User: The target is glutamine amidotransferase from Alphaproteobacteria.

Target sequence: MFTLTISDKPIAITNADEEEARELLMSEDFKEDLKYLESEGAPIWDGFATLNVRPATEEEKAEFEGADFDDEEDEDDDEEDGPYIMFLVDVTDPDEADED

Starting nanobody sequence: EVQLVESGGGVVQPGRSLRLSCAASGFSISSYTMHWVRQAPGKGLEWIGNIYPGGRTDYNPSLKSLVTISRDDSTNTLYLQMNSLRAEDTAIYYCARELSYYTRSGPLDDSIMSWGKGTLVTVSS

Predicted complex (target, then binder):
């Protein structure tokens, strides 16, 4: 598993392998979402702070697996669902906050 | 670099069938949820359906009887088969790669979408 950091703060984790994790987490589409989505009243990324992809810590892996365990029925079928991204910070979509 | 290139569009008569292709590069289409979406002139985006990594498909209920999504993992190509085409099926057809975002509280409505350039289908007599 790999973690994206912004200025050394862990922001998001993915279960993709290293090459694919770097493609996903450093993609322009994801970067645009980091500037759009908010955490604690501000965009997750200001467009300038250093982005880095590194191996996930054991704590970050545990947080990812804990969220995944809400689906108690299955441990082997996860490979068919492909990779996904989980934010390690609280996230607000500004458009949904207005619409909810 | 991730690329999605749609092809197979063109002018076709009503009642005919058409198969669109989406050639993917830079990733394996079997690892992601892949979508077909269309946009008719002057309209918003309309979701057609998707195919999950495991091969299951879901469709827009209004189009389910008219369309079939498939893929060929050996050629890394996504397909959309459309039957009994009508004038209202005139649109730009896009393929897209989806990766959903999650939080500790569950999934977000937002997701990473990588879009192709689109291929135009015009249904005209």
């Amino acid at each position: 598993m790999f973690t994206l950091t912004i200025s050394d703060k862990p922001i998001a984790i993915t279960n993709a392998d290293e090459e694919e994790a770097r493609e996903l987490l450093m993609s322009e589409d994801f970067k645009e979402d980091l500037k759009y989505l908010e955490s604690e009243g501000a965009p997750i990324w200001d467009g300038f702070a250093t982005l880095n992809v590194r191996p996930a810590t054991e704590e970050e892996k545990a947080e990812f697996e804990g969220a995944d365990f809400d689906d108690e029925e299955d441990e082997d079928d996860d490979e068919e669902d492909g990779p996904y991204i989980m934010f390690l910070v609280d996230v607000t979509d500004p458009d949904e906050a207005d619409e909810d | 670099e991730v690329q999605l290139v749609e092809s197979g569009g063109g002018v076709v008569q009503p009642g005919r069938s058409l198969r669109l292709s989406c050639a993917a590069s830079g990733f394996s289409i079997s690892s992601y949820t892949m979508h077909w979406v269309r946009q008719a002139p002057g309209k918003g985006l309309e979701w057609i359906g998707n195919i999950y990594p495991g091969g299951r498909t879901d469709y827009n209920p209004s189009l389910k009887s008219l369309v079939t999504i498939s893929r060929d993992d050996s050629t890394n190509t996504l397909y959309l088969q459309m039957n009994s085409l009508r004038a209202e099926d005139t649109a730009i057809y896009y393929c897209a790669r989806e990766l959903s975002y999650y939080t500790r509280s569950g999934p977000l409505d937002d997701s990473i979408m990588s879009w192709g350039k689109g291929t135009l289908v015009t249904v005209s007599s």

Expert: None of these binders has been made or tested, so all structures and binding effects are predictions.

User: Numbering sequentially along each chain, the first step makes the CDR3 replacements Y101N and R104T. Y101 lies against target F30, D33, L37, I85 and F87 and hydrogen-bonds to D33. R104 forms salt bridges with target E63 and D90 and hydrogen-bonds to the L88 backbone. Is the variant a predicted gain, loss or neutral for binding?

Expert: A large predicted loss, so the start remains the working design. The variant has no reliable placement on the target. Losing both an aromatic ring from a hydrophobic patch and a positive charge from an acidic one is the likely cause.

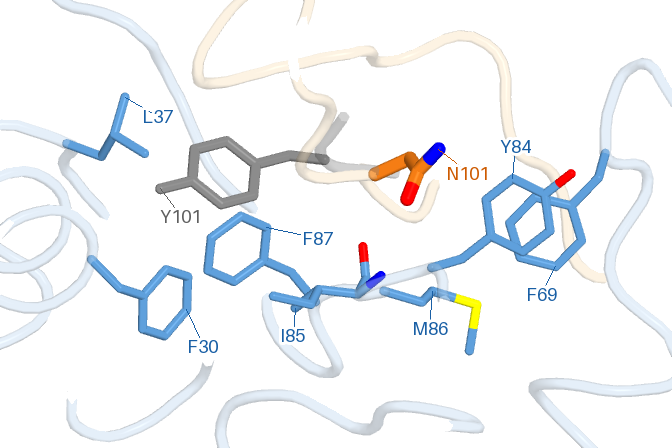
Y101N near target F30, I85 and F87, with the old side chain gray, the new one orange and target residues blue. The close-ups each come from a single predicted structure, whose polar contacts are dashed; the text follows the consensus of the predictions, so the two can differ.

User: Y32 in CDR1 hydrogen-bonds to target E20 and rests against E20 and P83, while R104 pairs with target E63 and D90. Would Y32R with R104Y be a predicted gain or loss?

Expert: A loss, and the modelled pose is uncertain. Arginine might seem to suit target E20, but any benefit apparently fails to cover the loss of the ring at 32 and the charge at 104.

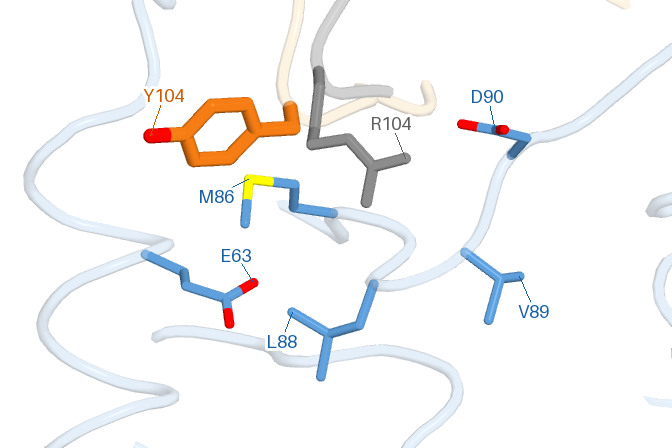
R104Y beside target E63, L88 and D90.

User: In CDR3, T103 contacts target V91, and S114 grazes target D29. Should I expect T103S with S114M to leave binding intact, or change it?

Expert: Expect it to stay intact. S103 only brushes target F69, M86 and F87, M114 skims target E23, and binder D109 loses contact with target E96. The threonine's contact seems dispensable, but neither replacement is carried forward.

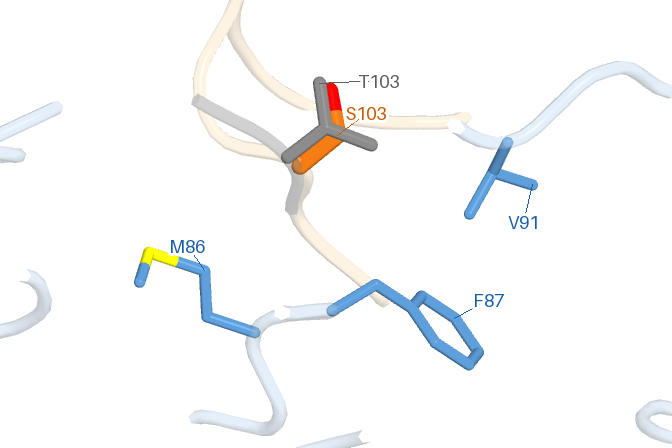
T103S beside target M86, F87 and V91.

User: Y32D and R104N replace the ring against target E20 and P83 and the charge paired with target E63 and D90. Good or bad for predicted binding?

Expert: Bad, with no dependable pose predicted. Aspartate may be repelled by target E20, and asparagine cannot form salt bridges, so either could be responsible.

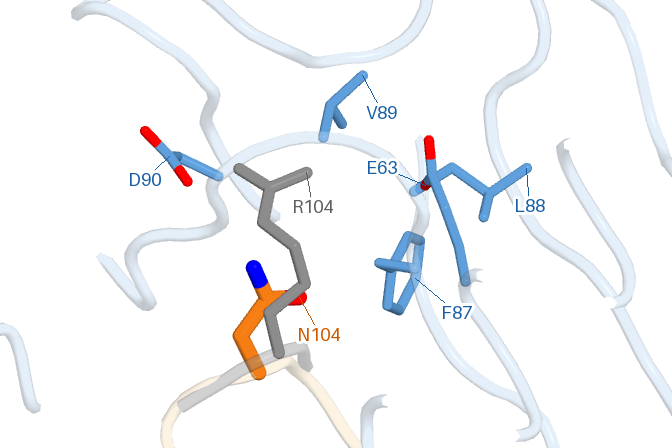
R104N beside target E63, L88 and D90.

User: In CDR3, Y102 rests on target Y84 and M86, and its backbone hydrogen-bonds to that of target I85 and F87. M113 just reaches target D29. How would you label the prediction for Y102L with M113Y: gain, loss or neutral?

Expert: Neutral, so the working design stands. L102 keeps the same contacts, and Y113 stays marginal. Binder V2 gains a backbone hydrogen bond to target E23 and I112 meets target D29, while T103 and D109 lose their packing. Backbone pairing needs no particular side chain, which may explain the tolerance at 102.

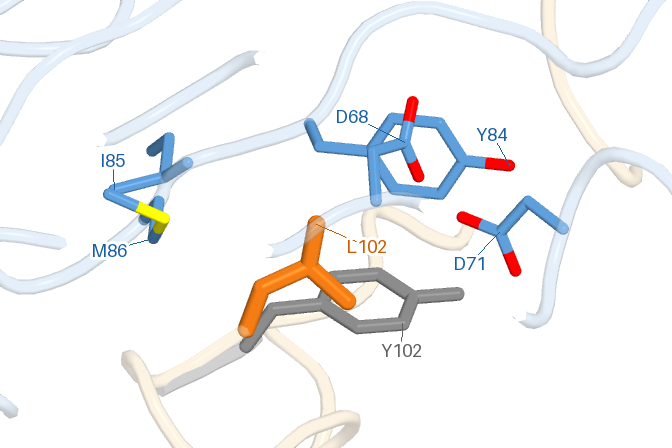
Y102L beside target Y84, I85 and M86.

User: G54 in CDR2 grazes target E80, and Y102 lies along target Y84 to F87. Would G54S with Y102M be a gain or a loss in modelled binding?

Expert: Neither one, and the pair is not kept. S54 brushes target E79, and M102 preserves the packing and backbone bonds. Binder S100 adds a backbone bond to target I85, while Y101 and D109 slip off target L37 and E96, respectively. Again, the backbone at 102 seems to matter more than the ring.

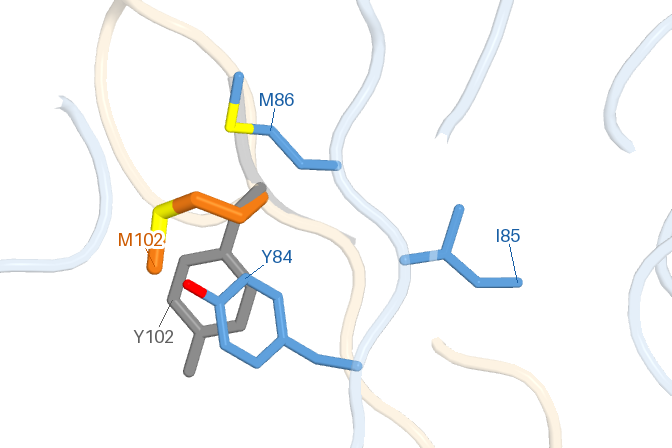
Y102M beside target Y84, I85 and M86.

User: L108 in CDR3 sits against target F87 and V91, and G54 is near target E80. Should I expect G54Y with L108K to preserve binding, or change it?

Expert: Expect a change, much for the worse. No pose is trustworthy. Lysine may put a charge against hydrophobic surface, and tyrosine may crowd the target's acidic loop where glycine or serine fits.

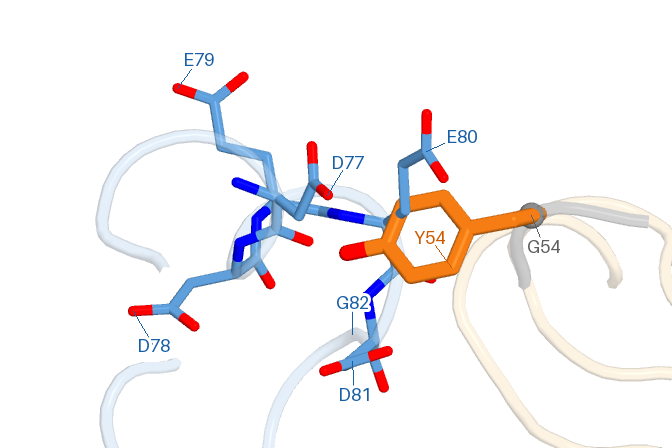
G54Y, laid onto the earlier design's pose, beside target D77 to G82.

User: G54D and Y101W alter the glycine near target E80 and the tyrosine bonded to target D33 amid F30, L37, I85 and F87. Is the prediction good or bad for binding?

Expert: Very bad, and the binder's predicted position is unclear. Aspartate could be repelled by the acidic loop, and tryptophan could be too bulky for the tyrosine's site.

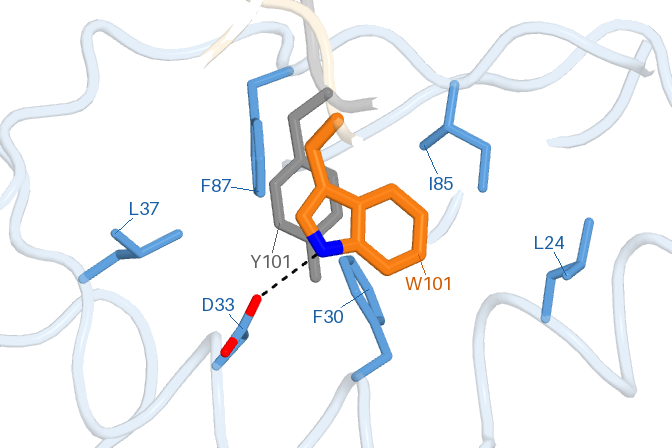
Y101W among target F30, D33, L37, I85 and F87.

User: Y32 contacts target E20 and P83, and Y101 covers the patch around target F30 and F87. Label Y32H with Y101K as a predicted gain, loss or neutral.

Expert: A large loss, with no credible pose to inspect. Lysine could in principle pair with target D33, but burying its charge among hydrophobic residues probably costs more. Y32H may contribute too.

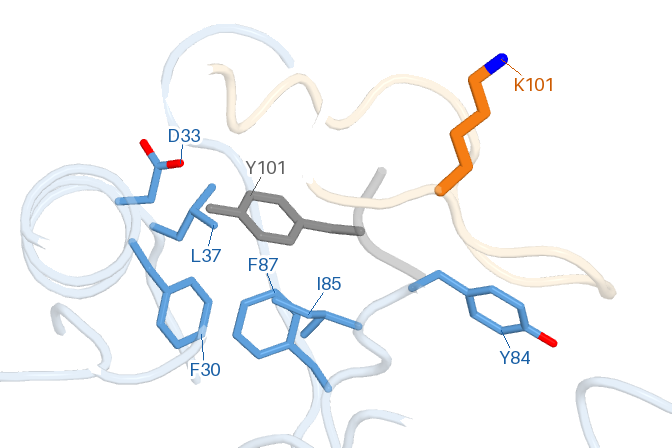
Y101K, laid onto the earlier design's pose, near target F30, D33 and F87.

User: R104 bridges to target E63 and D90, and I112 in CDR3 leans on target F30. Would R104K with I112V be a computed gain or loss?

Expert: Neither, so the start is still the working design. K104 keeps the salt bridge to target E63, and V112 lies against target D29 instead. Since the variants with threonine, tyrosine or asparagine at 104 all fare worse, positive charge looks like the useful feature there.

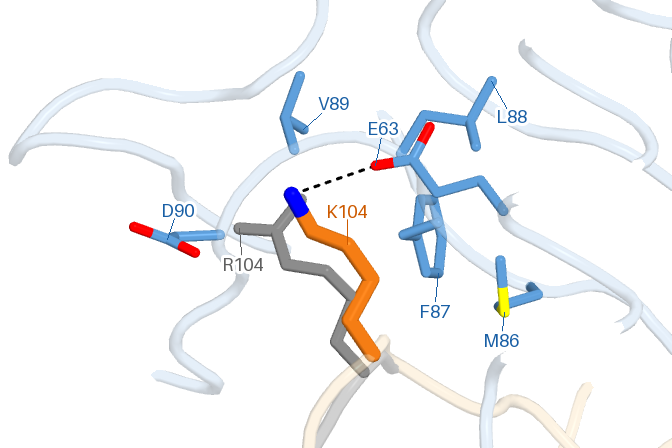
R104K beside target E63, L88 and D90.

User: In CDR3, L99 touches target L24, P83 and I85, and D110 sits near the like charge of target D93. Should I expect L99V with D110H to leave binding intact, or change it?

Expert: Expect a change for the better, and this becomes the working design. V99 retains target L24 and I85, while H110 rests on target D33 and hydrogen-bonds to it. Binder S100 gains a backbone bond to target I85, though Y101 loses target L37. Trading repulsion for a hydrogen bond is a plausible reason, but the valine's share cannot be separated.

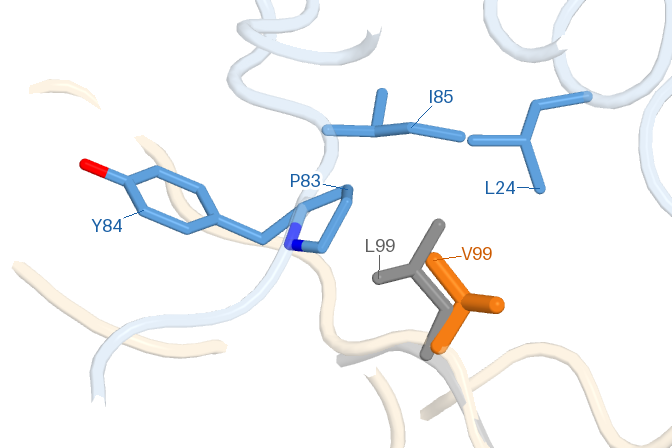
L99V beside target L24, P83 and I85.

User: Y101 now contacts target F30, D33, I85 and F87, and Y102 rests on target F69, Y84 and M86. Good or bad for predicted binding: Y101I with Y102R?

Expert: Neither good nor bad, and the pair is not kept. I101 holds target F30 and F87 but loses the D33 bond. R102 keeps target Y84 and the backbone pairing, adding a salt bridge to target D68. Binder E1 and R104 gain contacts with target E19 and V89, respectively, while L108 leaves target F87. Isoleucine apparently supplies enough hydrophobic surface to serve here.

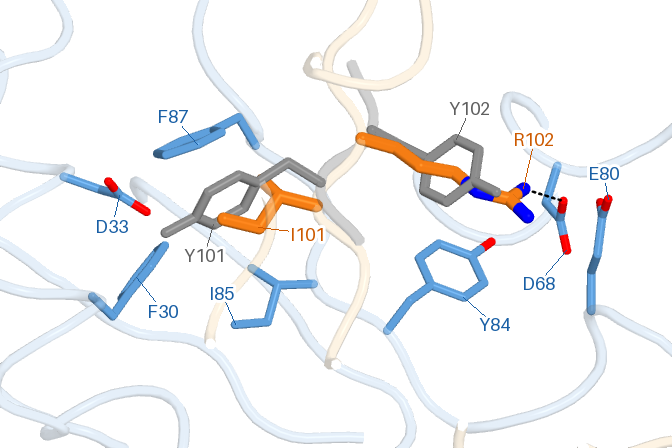
Y102R and Y101I with target F30, D68, Y84 and F87.

User: S31 in CDR1 touches target P83, and Y101 bonds to target D33 beside the hydrophobic patch. Is S31H with Y101I a predicted gain, loss or neutral?

Expert: A gain, and both enter the working design. H31 keeps target P83 and adds a hydrogen bond to E20, while I101 contacts target F30, I85 and F87. Again R104 gains target V89 and L108 loses target F87. Y101I also appears in the neutral previous step, which points toward the histidine's new bond without isolating it.

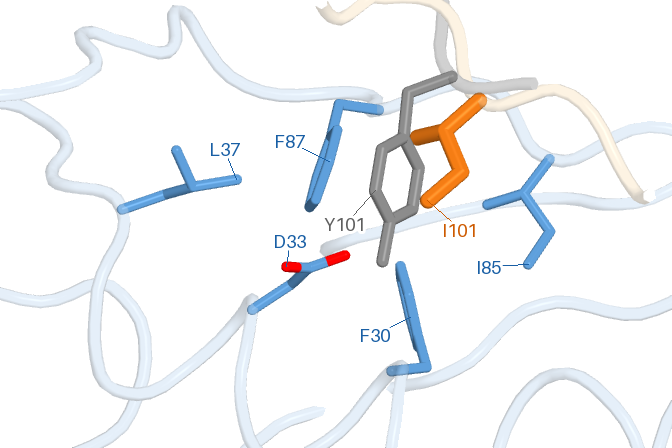
Y101I among target F30, I85 and F87.

User: L108 now only skims target L37, and M113 grazes target D29. Would L108Y with M113R be a gain or a loss in the predictions?

Expert: A loss, despite added contacts. Y108 lies against target D33 and L37 and hydrogen-bonds to D33, while R113 meets target D29 and forms a salt bridge with D33. However, H110 loses its bond to target D33, and I112 leaves target D29 and F30. The newcomers may displace more useful interactions.

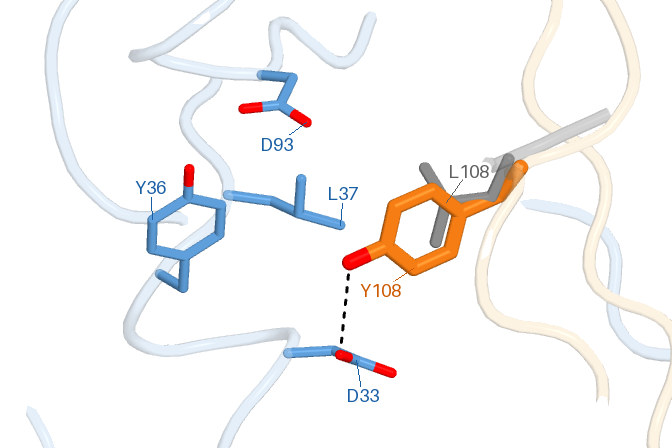
L108Y beside target D33, Y36 and L37.

User: I101 sits on target F30, I85 and F87, and I112 on target D29 and F30. Should I expect I101Y with I112M to leave binding as it is, or change it?

Expert: Expect a large change for the better, giving a new working design. Y101 regains the hydrogen bond to target D33, and M112 keeps target D29 and F30. L108 settles onto target F87 and V91, and H110 reaches target Y36, though binder F27 and R104 lose target E20 and V89, respectively. Tyrosine and flexible methionine may fit especially well together around target F30.

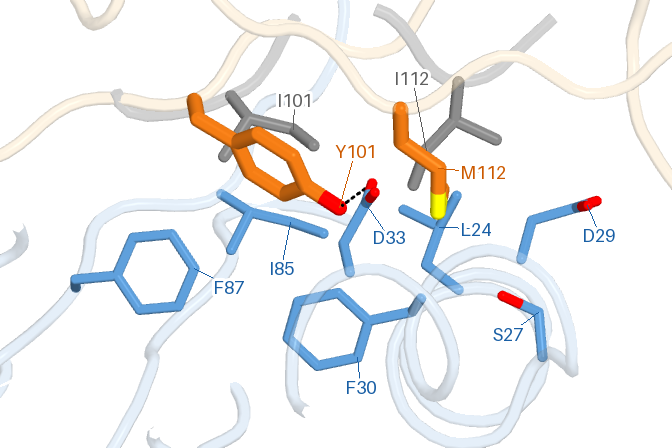
I101Y and I112M with target D29, F30, D33 and F87.

User: H31 bonds to target E20 and touches P83, while Y101 bonds to target D33 beside F30, I85 and F87. Good or bad for modelled binding: H31L with Y101D?

Expert: Very bad, with no convincing pose predicted. Aspartate would bring a negative charge into a hydrophobic site next to target D33, and leucine's side chain cannot hydrogen-bond to target E20.

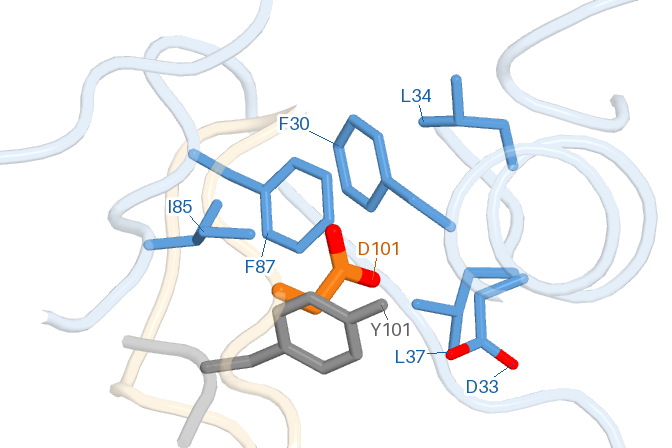
Y101D, laid onto the earlier design's pose, near target F30, D33 and F87.

User: From the same contacts, H31 with target E20 and P83 and Y101 with target D33 and the patch, label H31Q with Y101L as a predicted gain, loss or neutral.

Expert: Loss. Q31 only brushes target E20, G82 and P83. L101 keeps target I85 and F87 but gives up F30 and D33. The missing hydrogen bonds and thinner packing probably account for it.

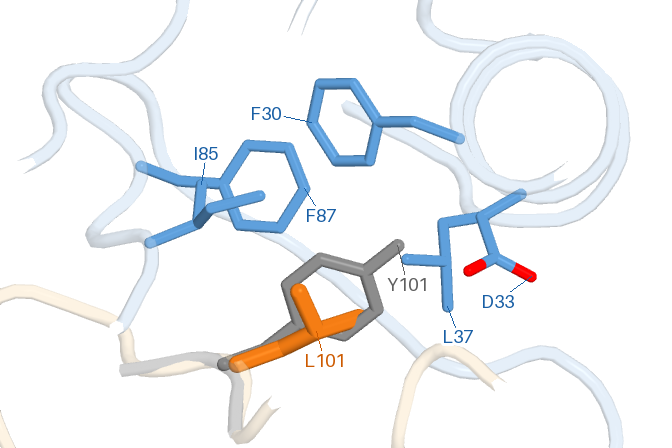
Y101L among target F30, D33, I85 and F87.

User: Which design ranks best overall?

Expert: The working design carrying S31H, L99V, D110H and I112M. It is predicted to bind far better than the start, with a confidently modelled interface.

Its sequence: EVQLVESGGGVVQPGRSLRLSCAASGFSISHYTMHWVRQAPGKGLEWIGNIYPGGRTDYNPSLKSLVTISRDDSTNTLYLQMNSLRAEDTAIYYCAREVSYYTRSGPLDHSMMSWGKGTLVTVSS

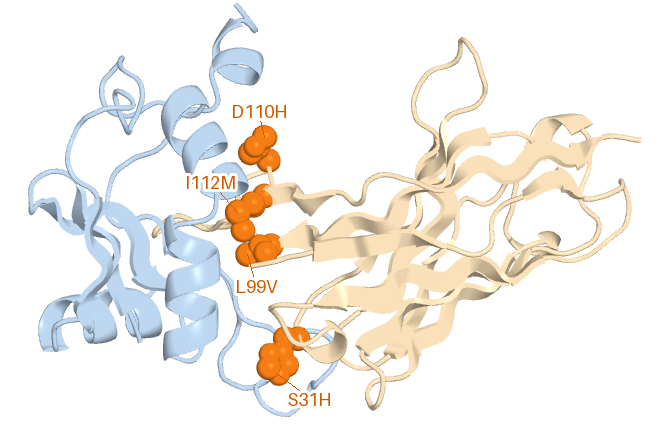
The whole final complex, with the target pale blue, the binder pale orange and side chains that differ from the start as orange spheres.

User: What does this target want from a binder?

Expert: The predictions favor a CDR3 that covers the hydrophobic surface of target L24, F30, I85 and F87, using valine at 99, tyrosine at 101, leucine at 108 and methionine at 112. Isoleucine can serve at 101, but tyrosine also bonds to target D33. Binder positions 100 and 102 pair with the target's strand through their backbones, and 102 accepts varied side chains.

Around that core, they favor hydrogen-bond donors and positive charges facing the target's acids: H31 and Y32 at target E20, R97 at target E23, H110 at target D33, and arginine or lysine at 104 for target E63.

Because the replacements come in pairs, individual blame is tentative. Still, the predictions argue against charged, small polar or oversized residues at 101, an uncharged 104, giving up the tyrosine at 32, bulk or negative charge at 54, lysine at 108, and crowding target D33 at the expense of existing contacts.